Student: The target is an ABM domain-containing protein from Pseudomonadota, with this sequence: MILRIWRARSIGAGVERYGRHFQDRVVPDLRGRPGFLGATLSRRSVGDATELMVETRWASLDAIRAFAGEAAEAAVVEPEAREVLIDYDERVAHYEIVTEADAAPRAE

The starting nanobody is: QVQLVESGGGLVQAGGSLRLSCAASGFTVSKYPMAWYRQAPGKEREWVAAILITEDDPKYADSVKGRFTISRDNAKNTVYLQMNSLKPEDTAVYYCYVNIGKKYWGQGTQVTVSA

Structure prediction before any mutation:
């Protein structure tokens, strides 16, 4: 499994607008893709700005290439996102997931 | 071709004021968030201020809040940074910045605040 990490920065209403974009465009698009396993949007404050982080989990690098193209490290940033972000990664980081643990074992 | 050109830097005594300008070409400033960054010698470039495409809701780094004001003149396709109550710690090269799918920086303008 591969963890794909993308970071961005916004301010004020831009933070909430990105959150809606993530829910309304990014997540639905990802759910239709073979090998997509899940996503998390996180944030932290940096002065009055907010750093955003999108973590997506994938079955393989091949699944990521089908989503992002042959240059798998290239970020996929929709035009709507560019209008509300003051900065964002053009290249993402990929990590192989070695170990993952939940607070309790899953039944299925 | 996208270009950002900063101007208005200079030498000023502590407590003084400067207004920086960022003239943009190749894109419309009203369509993208715009930001100012600065870099002091031997330090990493740091965010200073930003403004979104809608409404007057600019935001600032804690170190400049209450002293600096970012603004935009859409008719001139220009972004400004009004810097008041300047301190020696504000000494840096100031950069205008936009990300419109690629990152674009101006060449920077030097601000030097003497004690």
């Amino acid at each position: 499994m591969i963890l794909r990490i993308w970071r961005a920065r916004s301010i004020g209403a831009g933070v909430e607008r990105y959150g809606r974009h993530f829910q309304d465009r990014v997540v639905p698009d990802l759910r239709g893709r073979p090998g997509f396993l899940g996503a998390t949007l996180s944030r932290r404050s940096v002065g009055d700005a907010t750093e955003l982080m999108v973590e997506t989990r994938w079955a393989s690098l091949d699944a990521i290439r089908a989503f992002a193209g042959e240059a798998a490290e290239a970020a996929v940033v929709e035009p709507e996102a560019r209008e509300v972000l003051i900065d964002y990664d053009e290249r993402v980081a990929h990590y192989e997931i070695v170990t993952e643990a939940d607070a309790a074992p899953r039944a299925e | 071709q996208v270009q950002l050109v900063e101007s208005g830097g200079g030498l000023v005594q502590a407590g003084g004021s400067l207004r920086l300008s960022c003239a943009a070409s190749g894109f419309t400033v009203s369509k993208y968030p715009m930001a100012w960054y600065r870099q002091a010698p031997g330090k990493e470039r740091e965010w200073v201020a930003a403004i979104l495409i809608t409404e007057d809701d600019p935001k600032y780094a804690d170190s400049v809040k209450g002293r600096f004001t970012i603004s935009r003149d859409n008719a001139k396709n220009t972004v400004y940074l009004q810097m008041n109550s300047l301190k020696p710690e504000d000494t840096a090269v100031y950069y205008c910045y936009v990300n419109i799918g690629k990152k674009y920086w101006g060449q920077g303008t030097q601000v030097t605040v003497s004690a």

Tutor: All structures and binding effects here come from computation and are not experimental measurements.

Student: What does I53L/K103L do to the nanobody?

Tutor: I53 in CDR2 only grazes the target's E83, while K103 in CDR3 forms a salt bridge with the target's D87 and rests against E90. The variant is predicted to bind much worse, so the starting design remains the incumbent. No reliable pose emerges. Removing a positive charge beside acidic residues is a plausible cause, but either mutation could be responsible.

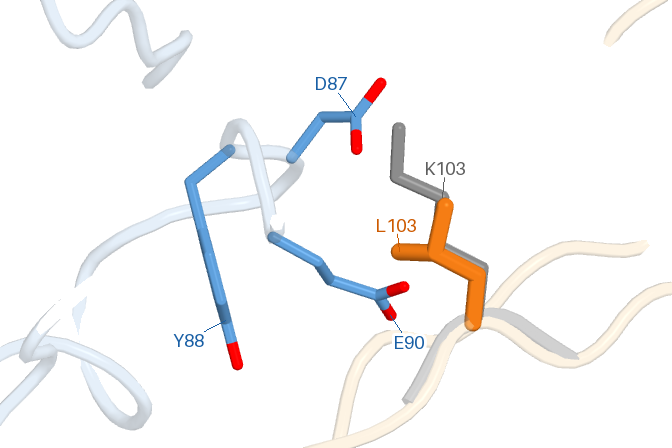
K103L is laid onto the starting pose near target D87, Y88 and E90, with the old side chain gray, the new one orange and target residues blue. Dashes in these pictures mark polar contacts in a single prediction; the text goes by what most predictions agree on, which may be fewer bonds.

Student: What about P33N/Y97F?

Tutor: P33 in CDR1 lies against the target's E83 through I86, and Y97 in CDR3 hydrogen-bonds to D87. The pair is predicted to bind better and becomes the incumbent. N33 hydrogen-bonds to the target backbone at R82, E83 and L85, while F97 still leans on D87, and the binder's E55 gains a salt bridge with R17. An amide can donate hydrogen bonds where proline cannot, which may explain the gain, though the mutations are not separated.

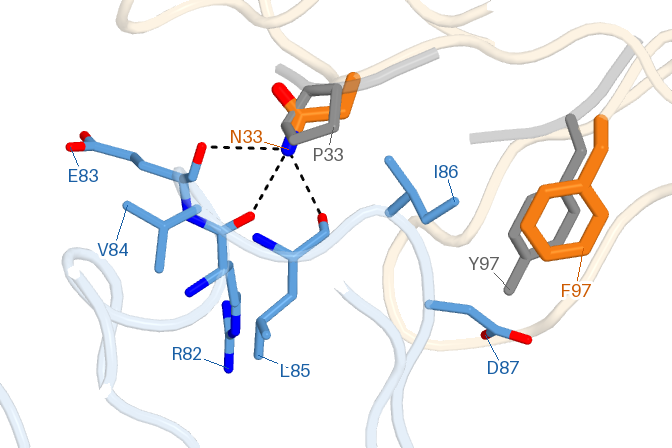
P33N and Y97F are shown with target residues R82 through D87.

Student: And if we then make F97H?

Tutor: F97 sits against the target's D87. Histidine is predicted to be harmless but no improvement, so phenylalanine stays. H97 hydrogen-bonds to D87, suggesting that a polar bond and ring packing serve about equally well here.

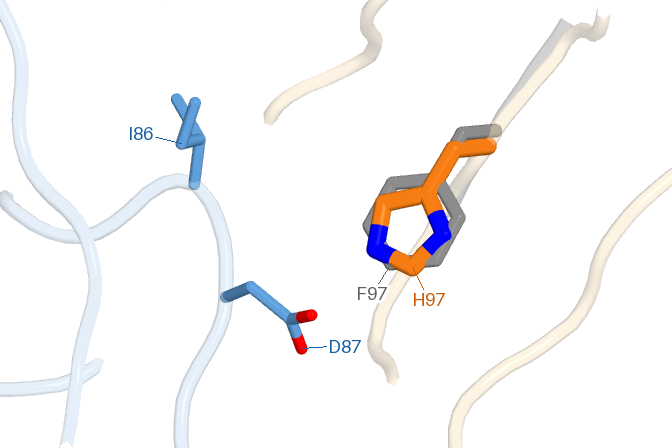
F97H is shown beside target I86 and D87.

Student: How does I53L/F97Y fare?

Tutor: In the incumbent, I53 rests on the target's E83 and F97 on D87. The modelled interaction gets much weaker, with no dependable pose, and neither mutation is kept. Tyrosine at 97 is compatible with the starting complex, whereas both variants containing I53L lose their pose. That points toward leucine, perhaps because the loop needs isoleucine's shape, without proving it.

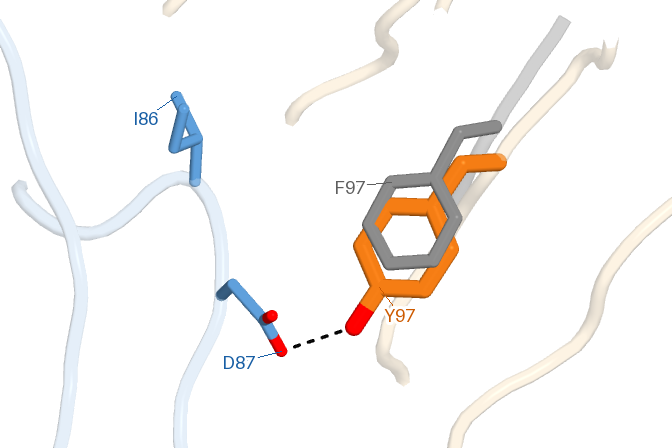
F97Y is shown next to target I86 and D87.

Student: What happens with N99K?

Tutor: N99 in CDR3 hydrogen-bonds to the target's D87, Y88 and E90, as well as the Y88 backbone, and packs against Y88. Lysine is predicted to be very harmful and is rejected. The model cannot place this variant with confidence. A positive charge might seem suited to these acids, but lysine probably cannot reproduce the geometry of a short amide that both donates and accepts hydrogen bonds.

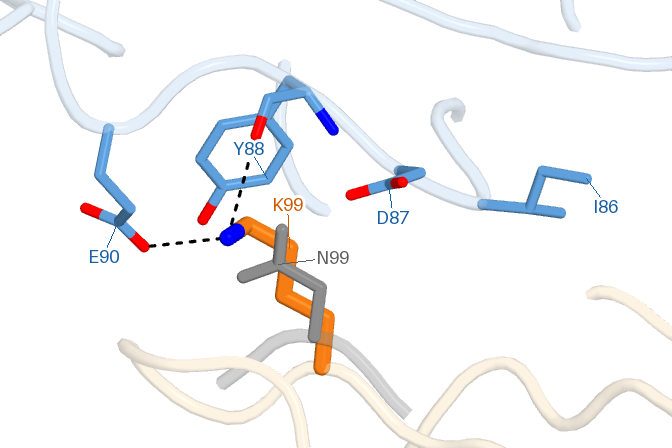
N99K is shown with target I86, D87, Y88 and E90.

Student: What do the CDR2 mutations T54F/D57E do?

Tutor: T54 hydrogen-bonds to the target's R17 and the backbone of E83, while D57 has no lasting contact. This variant outperforms the incumbent in silico and replaces it. F54 lies across A13, G14, R17 and V84, E57 makes no steady contact either, and the E55 salt bridge disappears. Small helical residues and an arginine's long stem offer a good bed for a ring, so F54 is the likelier contributor, although it is not tested alone.

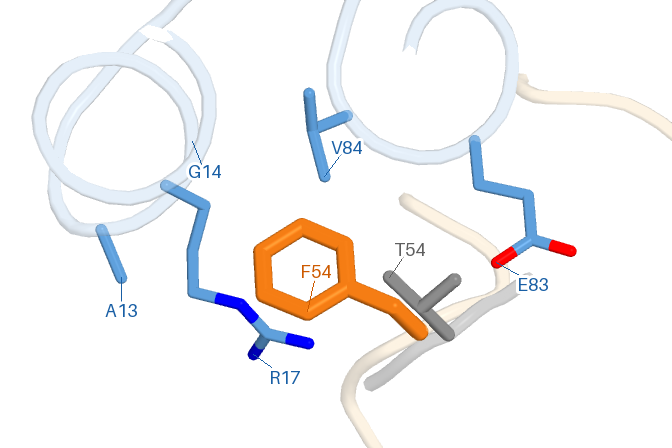
T54F is shown with target A13, G14, R17, E83 and V84.

Student: And I53Y, next door?

Tutor: I53 is still lying against the target's E83. With tyrosine the design is predicted to bind much worse, so isoleucine stays. Y53 keeps that contact and even adds a hydrogen bond to E83, while the binder's A61 loses touch with D48. These contacts do not explain so large a drop; the ring may disturb the loop.

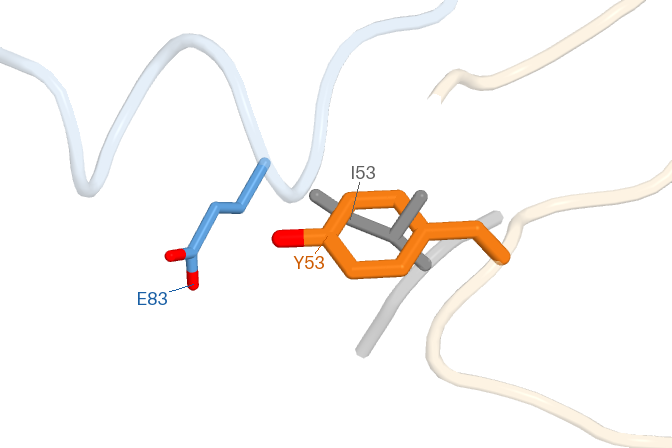
I53Y is shown beside target E83.

Student: What about K59N?

Tutor: K59 in CDR2 rests on the target's I11. The mutation is predicted to be helpful and joins the incumbent. N59 keeps the contact, and the binder's L52 now packs against I11 too. A shorter, uncharged neighbor may let this hydrophobic residue settle more snugly into the binder.

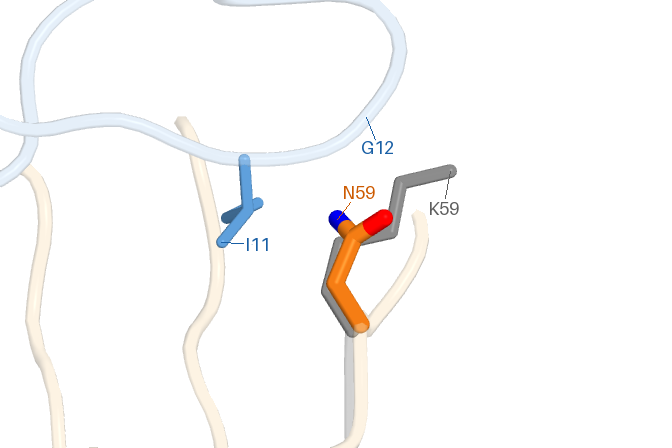
K59N is shown near target I11 and G12.

Student: Suppose we make N33P/F54A.

Tutor: N33 bonds to the target backbone at R82, E83 and L85, and F54 covers A13, G14, R17 and V84. The variant underperforms in silico and is set aside. P33 packs on E83, L85 and I86 without those hydrogen bonds, and A54 hardly reaches R17. The binder's W47, A50 and F97 also lose contact with I86. This fits a role for both the amide and the ring, but does not reveal their shares.

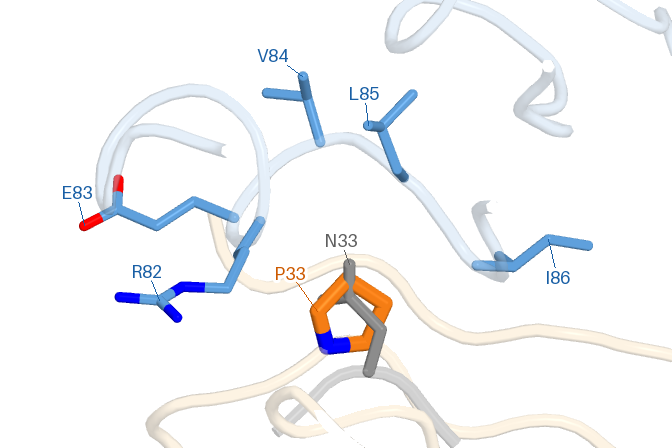
N33P is shown with target residues R82 through I86.

Student: How about N99V?

Tutor: It replaces the amide that bonds to the target's D87, Y88 and E90. The modelled interaction becomes far weaker, and N99 is retained. Valine still touches Y88, but its side chain cannot hydrogen-bond. The binder's G101 also loses its backbone bond to Y88, and A50 and F97 slip off I86. Asparagine therefore seems to position the surrounding loop as well.

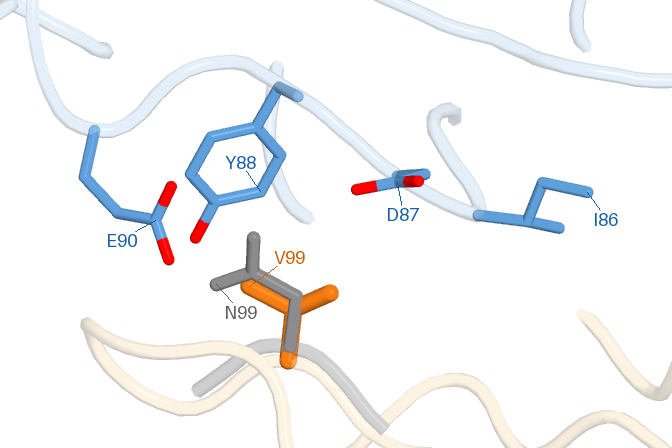
N99V is shown with target I86, D87, Y88 and E90.

Student: What comes of L52F/G101V?

Tutor: L52 in CDR2 touches the target's I11, and G101 in CDR3 bonds through its backbone to Y88. Together the mutations are predicted to be very harmful, so the incumbent stands. F52 reaches I11, V84 and I86, and V101 keeps the backbone bond, but W47 leaves I86 and N99 loses its bond to E90. Added bulk at either position may displace neighbors despite the wider contact.

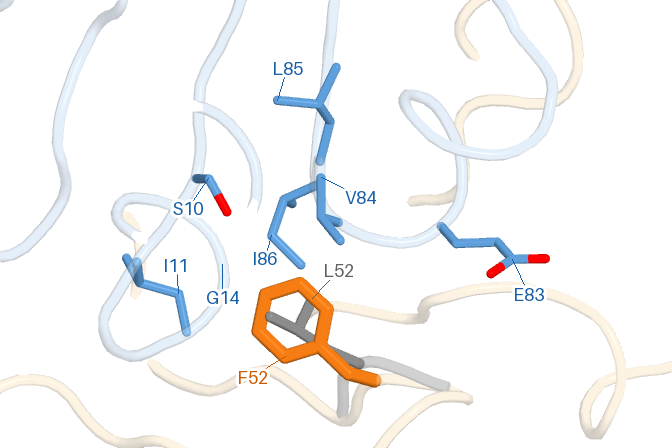
L52F is shown among target residues including I11, V84 and I86.

Student: And G101E alone?

Tutor: Glycine's contribution is that backbone bond to the target's Y88. Predicted binding is essentially unchanged, and G101 stays. E101 forms a salt bridge with R82 in place of the bond, which may be an even trade. The position apparently has room for at least this side chain.

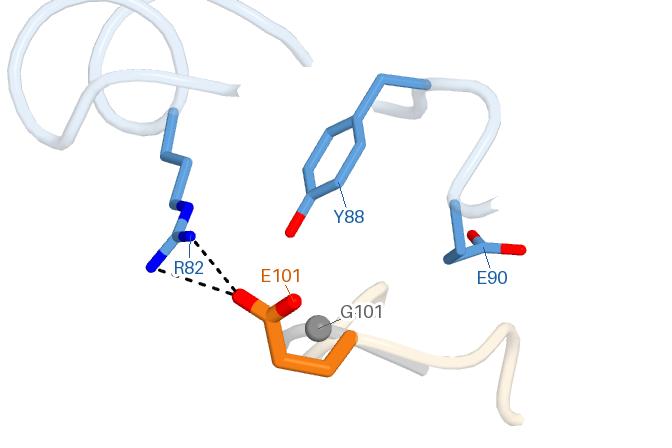
G101E is shown with target R82, Y88 and E90.

Student: What does A50R do?

Tutor: A50 in CDR2 sits against the target's I86. Arginine is predicted to bind far worse and is not adopted. There is no trustworthy pose to inspect, but a long, charged side chain probably fits badly where a methyl group meets a hydrophobic surface.

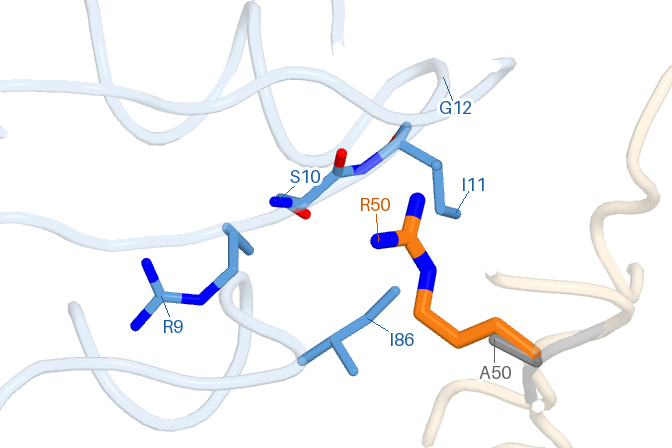
A50R is laid onto the incumbent's pose near target R9 through G12 and I86.

Student: What about L52S/F97H?

Tutor: L52 contacts the target's I11, and F97 contacts I86 and D87. The variant underperforms badly in silico and is dropped. S52 still touches I11 and H97 touches D87, but not I86. Meanwhile F54 loses A13 and G14, and N33 loses its bond to R82. Since F97H is neutral in an earlier incumbent, serine is the stronger suspect, perhaps too small and polar to support this region.

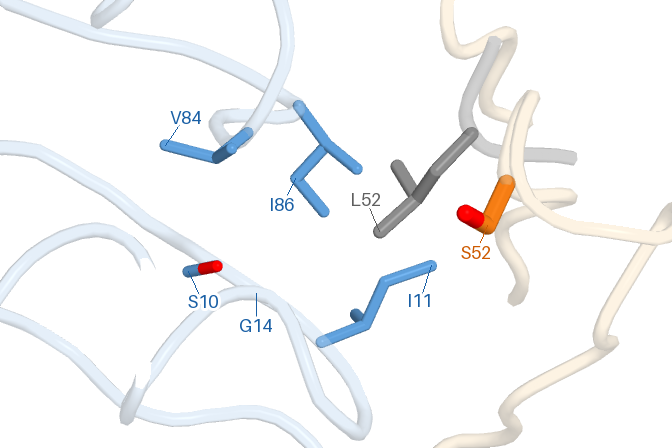
L52S is shown with target S10, I11, G14, V84 and I86.

Student: How does A35E/F54W turn out?

Tutor: A35 in CDR1 just brushes the target's I86, and F54 lies on A13, G14, R17 and V84. The modelled interaction gets much weaker, and both original residues stay. No convincing pose is found. Glutamate may bury a charge near I86, or tryptophan may be too large for its patch; the pair cannot tell us which.

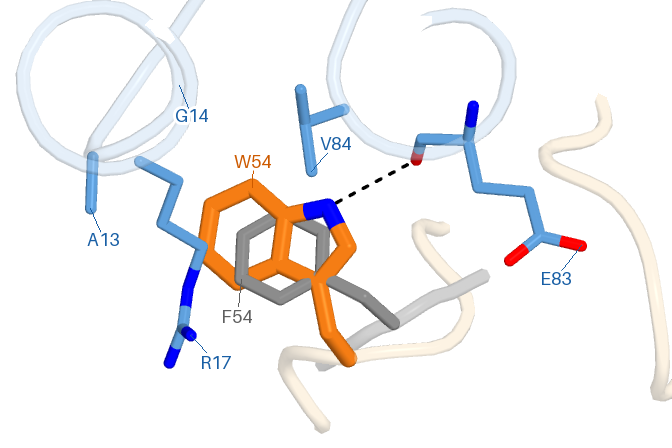
F54W is shown with target A13, G14, R17, E83 and V84.

Student: And N99L?

Tutor: Again the starting point is asparagine's hydrogen bonding to the target's D87, Y88 and E90. Leucine is predicted to bind much worse and is not carried forward. It packs against D87 and Y88, but the binder's G101 and K103 both lose hydrogen bonds to Y88. Leucine is close to asparagine in size, so with lysine and valine this suggests that the amide itself matters.

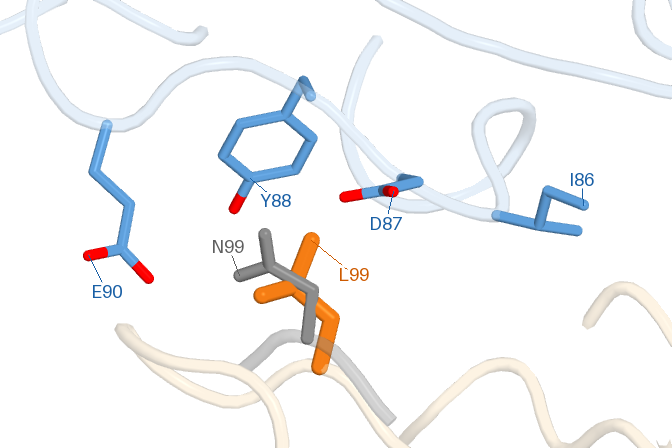
N99L is shown with target I86, D87, Y88 and E90.

Student: What about I53Y/K102R?

Tutor: I53 lies against the target's E83, and K102 in CDR3 has only a glancing contact with E90. The variant is predicted to bind worse, leaving the incumbent in place. Y53 and R102 touch the same partners as before, but W47, A50 and F97 all lose I86, which may account for the decline. The drop is smaller than for I53Y alone, but the incumbent has since changed, so R102 cannot be credited.

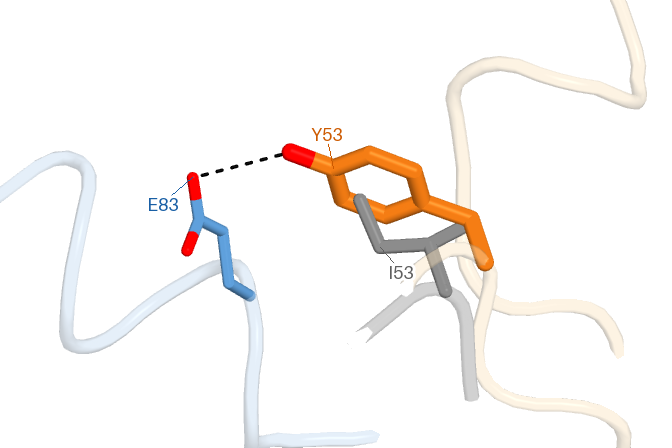
I53Y is shown next to target E83.

Student: Which design is best overall?

Tutor: The one carrying P33N/T54F/D57E/K59N/Y97F, which has a confidently modelled interface and is predicted to bind far better than the start. Its sequence is: QVQLVESGGGLVQAGGSLRLSCAASGFTVSKYNMAWYRQAPGKEREWVAAILIFEDEPNYADSVKGRFTISRDNAKNTVYLQMNSLKPEDTAVYYCFVNIGKKYWGQGTQVTVSA

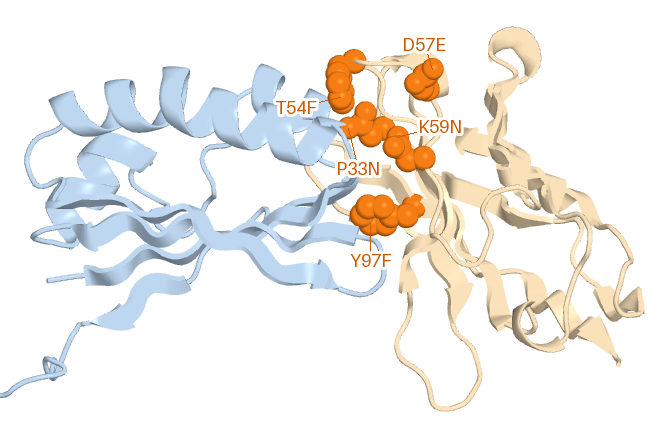
The final complex is shown with the target pale blue, the binder pale orange and side chains that differ from the start as orange spheres.

Student: So what does this target want from a binder?

Tutor: The predictions favor precise polar contacts around a hydrophobic center. The target's I11 and I86 form that center, met by the binder's framework W47, small A50, medium-sized L52, neutral N59 and aromatic F97, where histidine appears tolerable. On one flank, asparagine at 33 bonds to the target backbone at R82, E83 and L85, and phenylalanine at 54 covers the helical patch around A13, G14, R17 and V84. On the other, the target's D87, Y88 and E90 call for asparagine at 99, supported by the backbone of G101 and salt bridges from K103.

The predictions argue against replacing N99, exchanging I53 for leucine or tyrosine, or putting a large charged residue at 50. With less certainty, because the mutations come in pairs, they also disfavor resizing L52 or F54, adding a charge at 35 and removing the charge at 103. An extra contact is not enough in these models, especially when the established ones around the target's I86 and Y88 are disturbed.